Designing an antibody Fv against a YtpR family tRNA-binding protein

The binder covered a surface of loops and strands where a hydrophobic patch lay between charged side chains. The target was a YtpR family tRNA-binding protein from an unclassified Spiroplasma, possibly a single domain of it.

Target sequence: MGCSLLFGVQSFPFNINQQPQFIVGKILERKKHPNSDKLNICQVDIGLSTEQIICGADNCDIGQLVVVARVGAIMPSCLKIVPSELRGIISNGMLCSERELGLPITIIGKKIMLLSKQQYHLGNSFWKEYYNGQN

Starting heavy and light variable domains: VH: EVKLEESGGGLVQPGGSMKLSCVASGFSVSDYWMNWVRQSPEKGLEWVAEISFKDDSGGTHYAESVKGRFTISRDDSKSSVYLQMNNLRPEDTGIYYCTRLKFLRFDYWGQGTLVTVSA VL: DIVLTQSPASLAVSLGQRATISCRASESLSFFGVDLLNWFQQKPGQPPKLLIYSADDLASGVPARFSGSGSGTDFSLNIHPMEEDDIAMYFCQQVKSKLITFGGGTKLEIK

The predicted pose of the binder on its target:
Amino acid sequence: MGCSLLFGVQSFPFNINQQPQFIVGKILERKKHPNSDKLNICQVDIGLSTEQIICGADNCDIGQLVVVARVGAIMPSCLKIVPSELRGIISNGMLCSERELGLPITIIGKKIMLLSKQQYHLGNSFWKEYYNGQN
Amino acid sequence: EVKLEESGGGLVQPGGSMKLSCVASGFSVSDYWMNWVRQSPEKGLEWVAEISFKDDSGGTHYAESVKGRFTISRDDSKSSVYLQMNNLRPEDTGIYYCTRLKFLRFDYWGQGTLVTVSA
Amino acid sequence: DIVLTQSPASLAVSLGQRATISCRASESLSFFGVDLLNWFQQKPGQPPKLLIYSADDLASGVPARFSGSGSGTDFSLNIHPMEEDDIAMYFCQQVKSKLITFGGGTKLEIK
């Protein structure tokens, strides 16, 4: 399933130009947004750098491996990930749910996808490792 | 108990000036974004101005319709928020509410003070 | 500015039945899985009163017959069962932008 509005009926997420934009990350720190009781400010290690990413999911716990859509990523919904801001707090990316990635839903509620450390490695392409594990 | 009490409204001619006051109790105005919202039959509820909490660098923000004419300010020692309104127009007529923004919601409102701009 | 369009402008509902008020935003109010849309009730001669925040969270002291739903650009306020005390104006509000905006309001009456 791909974003047909971008390149017709192309297979997104197998497009090599999109592969580096979906990275396996690790949540290093989490604190509440000072101005929202529903949002967390996460510091997320993506291998070569750490990014501040806001997350409203219930399960964005420290130490979890997660799917990071970096700034510039095109989501399956055709949403382009850009730097975002709420009341002075900036988010430089998105922590993705199964639904946002176009994957089968295995977790109910406001949950991001959590990744197994046996299959996924910090800093690697999420899609590359996802489809390798399908084999 | 949280309470907000507005005062200073009344009748004023077009082009005139007026200063509204909002006295707060039960919380520190320096800890919250404080806001003025007005209401008229023609436009309904209309956000007017916001002042950031004391240690925030966000400053003040205004609706386009009042920018350059209205000034929101705060005196933390008097637990008060003010709205200085200059060059008033008939379309500024309405009930002006003082309200507190906490966790992205207006949880407490004053009773409102009526401002009438008429020849 | 984010425009909020409420519908209907006026609604009459029989006691005990369901009232549904819609709010549509000119752009998504979702921010990392949180919908930044609030609902207010206003009775004559009173200031607005917060009912719902974050699209579907009930404010303190608000009866459970009030509920909110929706996401992104389309939201609803539901009142069930309708009671005489619920006769009021209802407003949606977005707080995603620092330029806060309100819907035009919906007058709710007993049929």
């Amino acid at each position: 399933m791909g974003c047909s509005l971008l390149f017709g009926v192309q297979s997104f997420p197998f497009n090599i130009n999109q592969q580096p934009q979906f990275i396996v990350g690790k949540i290093l720190e989490r604190k509440k947004h000072p101005n929202s009781d529903k949002l967390n400010i996460c510091q997320v290690d993506i291998g070569l750098s750490t990014e501040q990413i806001i997350c409203g999911a219930d399960n964005c716990d420290i130490g979890q491996l997660v799917v990071v859509a970096r700034v510039g990523a095109i989501m399956p919904s055709c949403l382009k990930i850009v730097p975002s801001e709420l009341r002075g707090i900036i988010s430089n990316g998105m922590l993705c749910s199964e639904r946002e990635l176009g994957l089968p839903i295995t977790i109910i509620g406001k949950k991001i996808m959590l990744l197994s450390k046996q299959q996924y490695h910090l800093g690697n392409s999420f899609w590359k490792e996802y489809y390798n594990g399908q084999n | 108990e949280v309470k907000l009490e507005e005062s200073g409204g009344g009748l004023v001619q077009p082009g005139g000036s007026m200063k509204l006051s909002c006295v707060a109790s039960g919380f520190s105005v320096s800890d919250y974004w404080m806001n003025w919202v007005r209401q008229s039959p023609e436009k309904g509820l209309e956000w007017v101005a916001e002042i950031s909490f004391k240690d925030d660098s966000g400053g003040t923000h205004y609706a386009e319709s009042v920018k350059g004419r209205f000034t929101i300010s705060r005196d933390d020692s008097k637990s008060s928020v003010y709205l200085q309104m200059n060059n008033l127009r008939p379309e500024d007529t309405g009930i002006y509410y003082c309200t507190r923004l906490k966790f992205l919601r207006f949880d407490y409102w004053g009773q409102g003070t009526l401002v009438t701009v008429s020849a | 500015d984010i425009v909020l369009t409420q519908s209907p402008a006026s609604l009459a509902v029989s006691l005990g039945q369901r009232a549904t008020i819609s709010c549509r935003a000119s752009e998504s109010l979702s921010f990392f899985g949180v919908d930044l849309l609030n609902w207010f009730q206003q009775k004559p001669g009173q200031p607005p009163k917060l009912l719902i925040y974050s699209a579907d969270d009930l404010a303190s002291g608000v009866p459970a017959r009030f509920s909110g739903s929706g996401s992104g650009t389309d939201f609803s306020l539901n009142i069930h069962p309708m009671e005489e005390d619920d006769i009021a104006m209802y407003f949606c509000q977005q707080v995603k932008s620092k330029l806060i905006t309100f819907g035009g309001g919906t007058k709710l009456e007993i049929k």

Binder residues are labelled heavy or light and numbered sequentially along each chain; all others belong to the target. At the start, light Phe31 and light Phe32 covered the patch around Leu39, Ile54, Leu86 and Met94. Salt bridges joined heavy Glu50 to Arg87, heavy Arg105 to Asp37, and light Asp57 to Lys38. All structures and binding effects here came from computation, not measurement.

Variant 1. With light Phe32→Met and light Gly33→Asn, predicted binding worsened. Methionine kept Ile54, Met94 and the backbone hydrogen bond to Gly56, but lost Ser84 and Ser91, while the asparagine only brushed its surroundings. Light Phe31 also lost Ser84. A flexible chain may have filled this patch less well than a ring, though neither edit was tested alone.

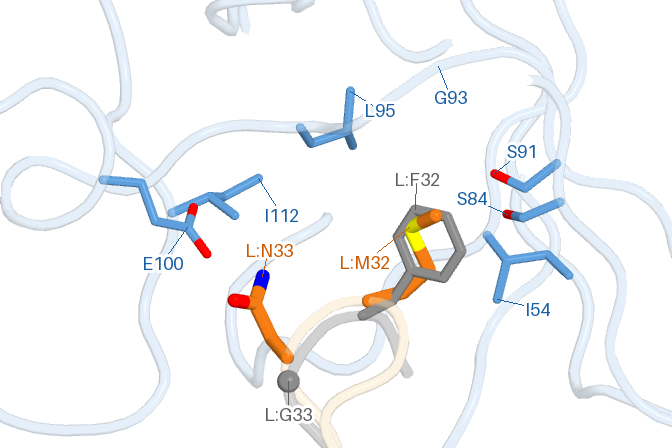
Light Phe32→Met and light Gly33→Asn near Ile54, Ser84, Ser91 and Glu100, with old side chains gray, new ones orange and target residues blue. Each close-up shows one of several predicted models, with close polar atoms joined by dashes; the text counts only contacts that most of the models share.

Variant 2. Heavy Trp33→Tyr and light Val95→Ser were tried, and modelled binding rose. Tyrosine touched Asn35 and Arg87 more lightly than tryptophan had, and serine, like valine, only grazed Leu86. Heavy Leu104 gained packing against Asn35, so the smaller ring may have let it settle closer. Both edits entered the running best.

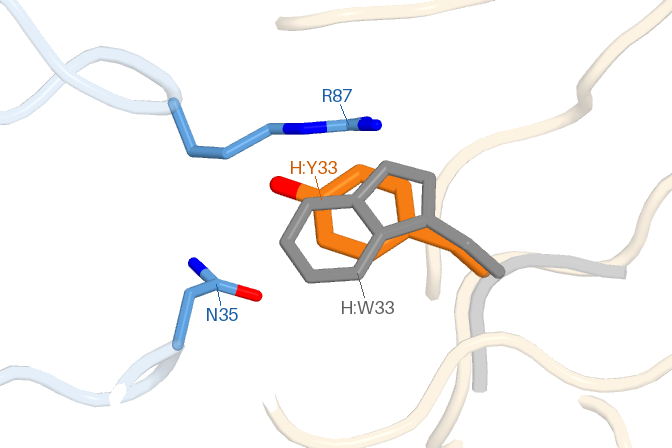
Heavy Trp33→Tyr beside Asn35 and Arg87.

Variant 3. Heavy Phe103→Arg with light Gly33→Glu was predicted to disfavor binding strongly. No reliable pose emerged, so the new contacts could not be read. The pair removed a ring that had rested on Asn35, Ser36 and Asp37 and introduced two charges, either of which could have contributed.

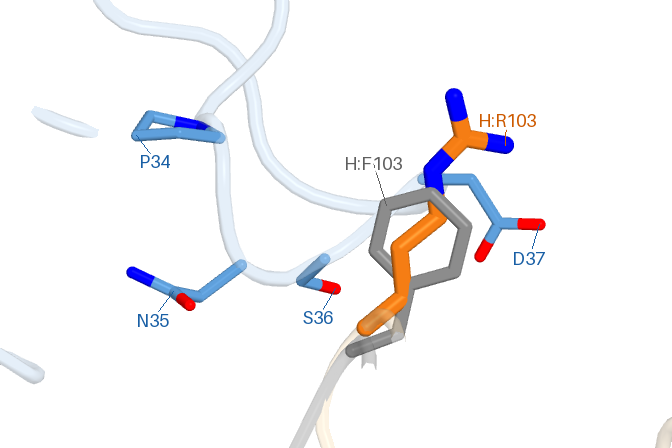
Heavy Phe103→Arg by the loop from Pro34 to Asp37.

Variant 4. The computed effect of heavy Tyr33→Arg and heavy Leu101→Ala was a large reduction in target engagement. Arginine hydrogen-bonded to Asn35, but alanine gave up the leucine's slight touch on Arg87. The pose shifted, heavy Glu50 lost its salt bridge to Arg87, and light Ser54 left Lys38. The new hydrogen bond apparently could not repay those losses.

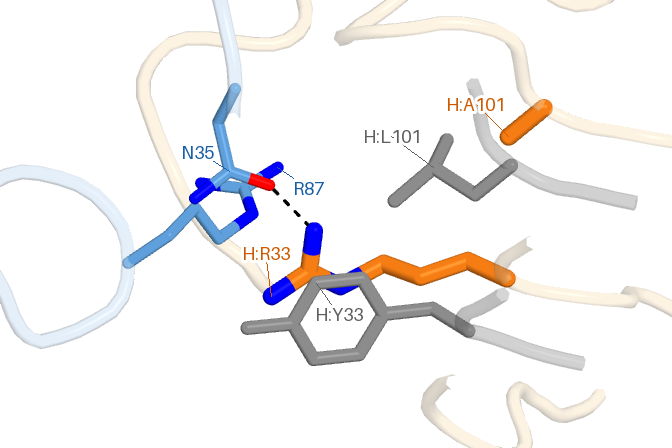
Heavy Tyr33→Arg and heavy Leu101→Ala near Asn35 and Arg87.

Variant 5. Predicted affinity after heavy Phe103→His and light Phe31→Leu turned out lower. Histidine lost Asn35 but held Ser36 and Asp37, adding a hydrogen bond to the Asp37 backbone. Leucine kept only Leu86, where the ring had also reached Leu39, Ile54, Ser84 and Glu85. Light Phe32 picked up Leu39 and Leu86 but left Met94, and heavy Leu104 left Asn35. Thinner coverage of the hydrophobic patch was a plausible cause.

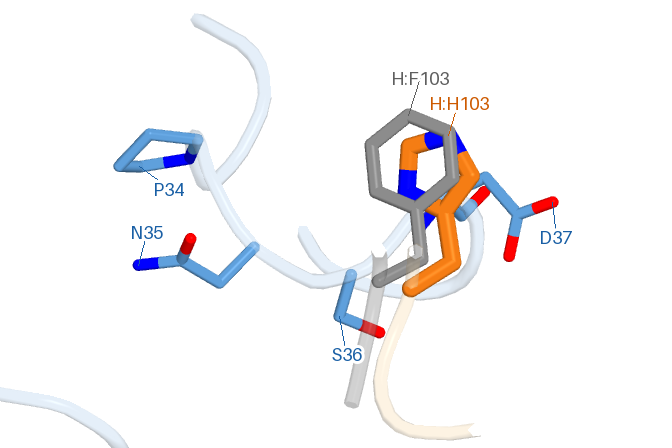
Heavy Phe103→His beside Asn35, Ser36 and Asp37.

Variant 6. With light Gly33→Arg and light Leu36→Met, predicted binding stayed about level. Where glycine had only brushed Lys110, arginine formed a salt bridge with Glu100 and used its backbone to hydrogen-bond to Lys110. Methionine loosened the packing on Leu86. Gain and loss may have cancelled, or both may have been small. Neither edit was kept.

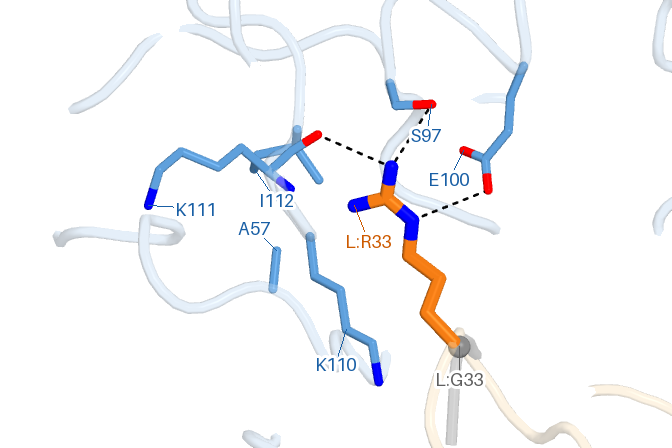
Light Gly33→Arg near Glu100 and Lys110.

Variant 7. Light Gly33→Arg was tried with light Ser54→Leu, and modelled binding dropped sharply. Arginine again engaged Glu100 and Lys110, and added a hydrogen bond to the Leu95 backbone. Leucine lay against Lys38, as serine had, so no lost contact explained the drop. Since the arginine had been tolerated in variant 6, suspicion fell on placing a bulky nonpolar group beside a charged lysine.

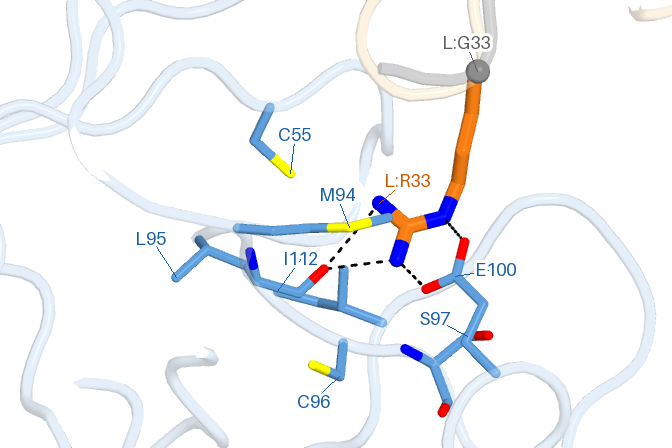
Light Gly33→Arg near Leu95 and Glu100.

Variant 8. Light Leu36→Gly with light Tyr53→Lys was predicted to disfavor binding heavily. The complex could not be placed with confidence. Glycine removed the side chain that had met Leu86, and lysine replaced a framework ring at the edge of Asp37. Either might also have unsettled the binder's own loops.

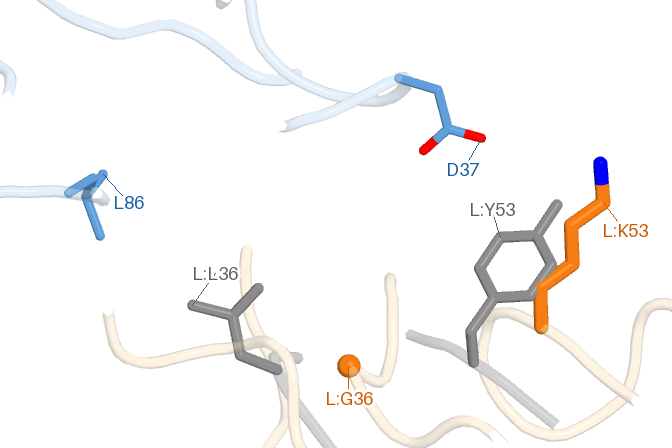
Light Leu36→Gly and light Tyr53→Lys with Leu86 and Asp37.

Variant 9. Light Gly33→Lys and light Ser54→Thr left computed engagement comparable to the running best. Lysine reproduced the arginine's bonds to Glu100, Leu95 and Lys110, again without a net benefit, perhaps because an exposed salt bridge competes with water. Threonine preserved the contact with Lys38, consistent with a small polar residue suiting that position. Neither was carried forward.

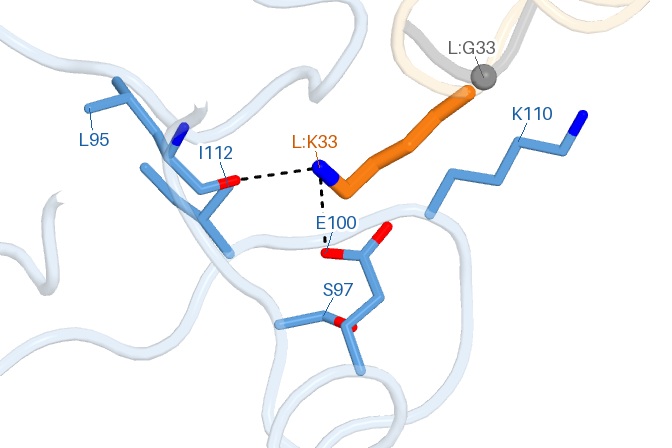
Light Gly33→Lys near Leu95, Glu100 and Lys110.

Variant 10. Predicted affinity after heavy Arg105→Asn and light Tyr53→His turned out much lower. The shorter, neutral asparagine lost the salt bridge to Asp37, while histidine skimmed that residue as tyrosine had. Heavy Leu104 gained a backbone hydrogen bond with Asn35, and light Phe31 lost Ser84. The missing charge pair was the likeliest cause, although it was not isolated.

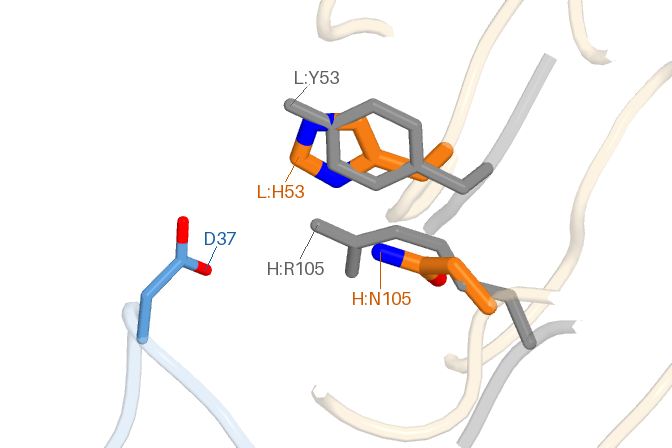
Heavy Arg105→Asn and light Tyr53→His around Asp37.

Variant 11. With light Phe31→Glu and light Val34→Lys, predicted binding worsened greatly. No trustworthy pose was found. The original side chains had both met Leu39, and the valine had also lain against Lys38. Burying charges there would probably be costly, and the new lysine risked repulsion from Lys38.

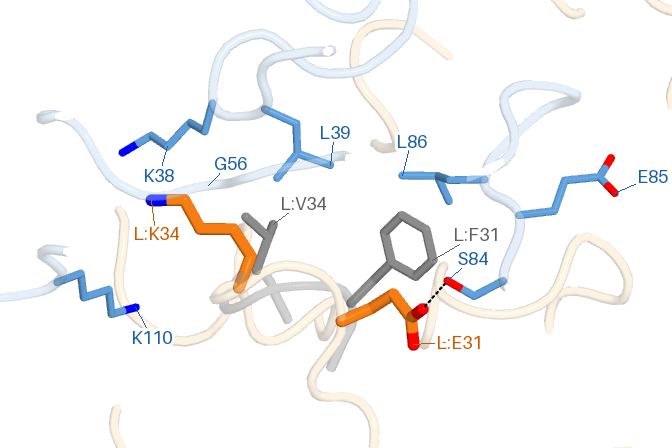
Light Phe31→Glu and light Val34→Lys near Lys38, Leu39, Glu85 and Leu86.

Variant 12. Heavy Ser30→Gly was tried, and modelled binding held about steady. Neither residue made lasting contact with the target, which probably explained the indifference. The serine stayed.

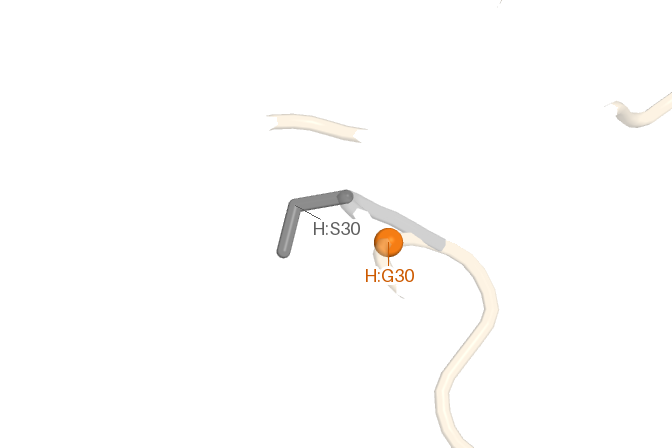
Heavy Ser30→Gly, with no target residue near enough to draw.

Variant 13. Heavy Tyr33→Arg alone was predicted to disfavor binding strongly. The arginine again hydrogen-bonded to Asn35, but it placed a positive charge near Arg87, and the heavy Glu50 salt bridge was lost once more. New backbone hydrogen bonds from light Ser95 and light Ser97 to Arg87 did not compensate. This edit was thus sufficient for a loss like that of variant 4, probably by upsetting the charge pairing at Arg87.

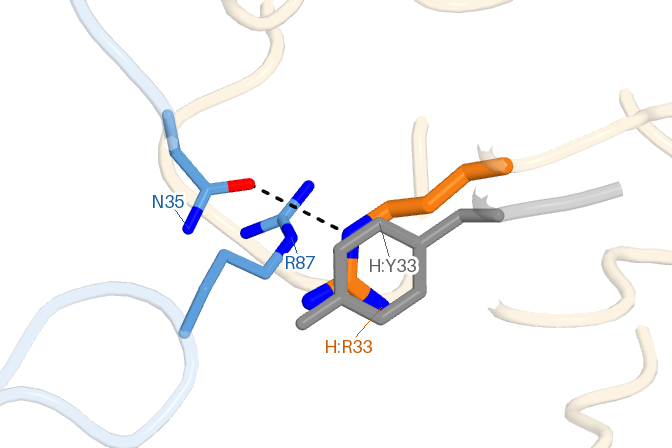
Heavy Tyr33→Arg beside Asn35 and Arg87.

Variant 14. The computed effect of heavy Phe103→His and the reversion light Ser95→Val was roughly neutral. Histidine held only Asp37, and valine grazed Leu86 as serine had. Heavy Leu104 lost Asn35 and light Ser54 lost Lys38. Tolerance of this pair pointed toward light Phe31→Leu as the costly edit in variant 5, and toward heavy Trp33→Tyr as the useful one in variant 2, without proving either. The running best was unchanged.

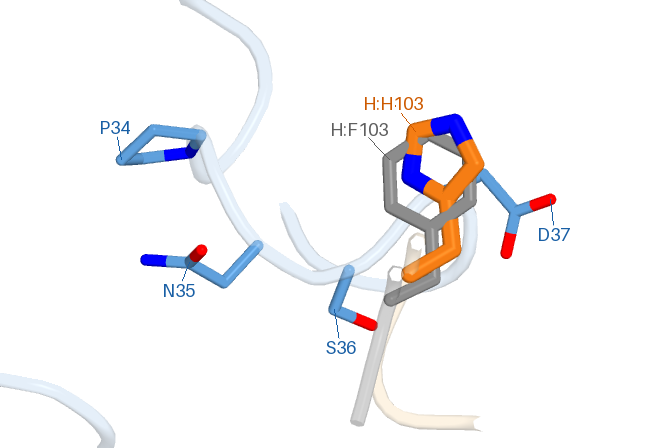
Heavy Phe103→His along the loop from Pro34 to Asp37.

Variant 15. Predicted affinity after light Leu29→Val and light Lys98→Arg turned out higher. Light position 29 had no stable target contact before or after. The new arginine lay against Arg87, which lysine had scarcely reached. Despite their like charges, flat guanidinium groups can stack, which may have helped here, though the valine could have acted through loop shape. Both edits joined the running best.

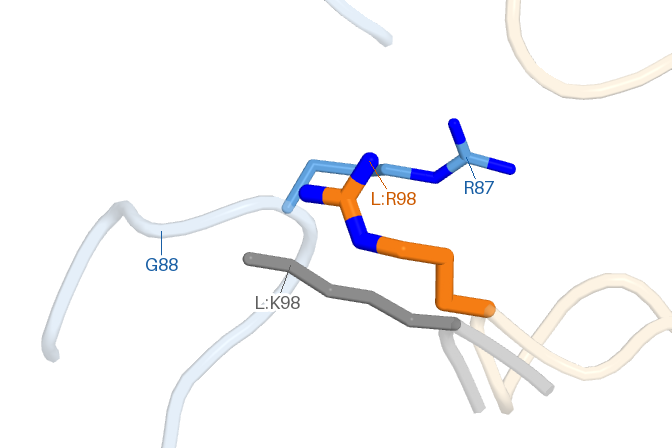
Light Lys98→Arg beside Arg87 and Gly88.

Variant 16. With light Ser54→Asp, predicted binding improved. Aspartate retained the packing against Lys38 and added a salt bridge to it. That attraction apparently outweighed the like charges now close together, light Asp54 with Asp37 and heavy Arg105 with Lys38. As a lone edit it earned the credit, and it was kept.

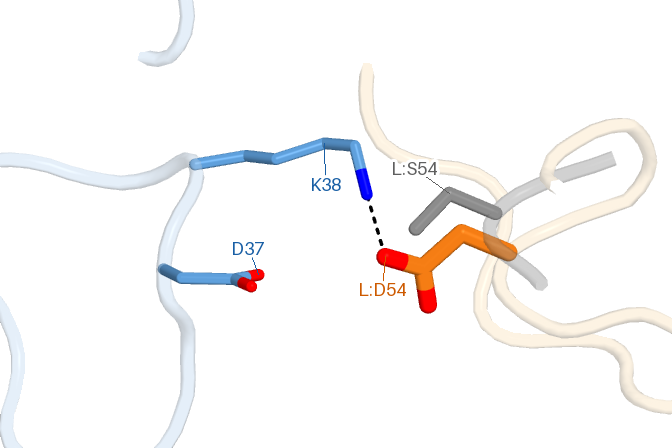
Light Ser54→Asp beside Asp37 and Lys38.

The best design overall was variant 16, carrying heavy Trp33→Tyr and light Leu29→Val, Ser54→Asp, Val95→Ser and Lys98→Arg. It was predicted to bind far better than the start, with a confidently modelled interface.

Final sequences: VH: EVKLEESGGGLVQPGGSMKLSCVASGFSVSDYYMNWVRQSPEKGLEWVAEISFKDDSGGTHYAESVKGRFTISRDDSKSSVYLQMNNLRPEDTGIYYCTRLKFLRFDYWGQGTLVTVSA VL: DIVLTQSPASLAVSLGQRATISCRASESVSFFGVDLLNWFQQKPGQPPKLLIYDADDLASGVPARFSGSGSGTDFSLNIHPMEEDDIAMYFCQQSKSRLITFGGGTKLEIK

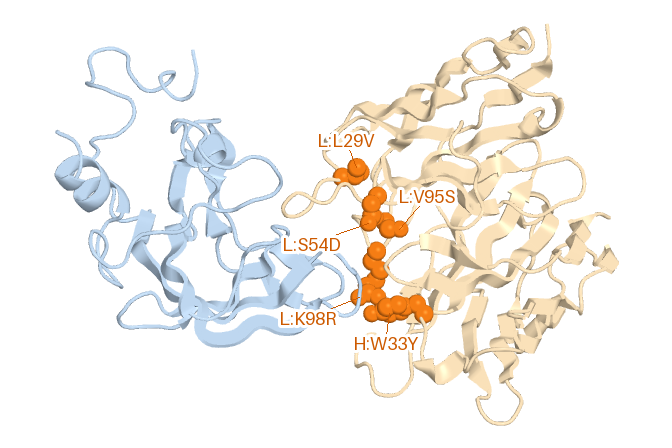
The final complex, with the target pale blue, the binder pale orange and side chains changed from the start as orange spheres.

The predictions favored aromatic rings at light 31 and 32 over the hydrophobic patch, supported by nonpolar side chains at light 34 and 36. Around it they favored complementary charges: heavy Arg105 for Asp37, light Asp54 and light Asp57 for Lys38, and heavy Glu50 for Arg87. Heavy Tyr33, heavy Leu104 and a ring at heavy 103 suited the Asn35 loop, and the best design laid light Arg98 against Arg87.

Arginine at heavy 33 was the clearest thing to avoid. Paired edits also argued against charging or thinning the hydrophobic contacts, removing the partner of Asp37, and putting leucine at light 54. Extra bonds from light 33 to Glu100 brought no evident predicted gain.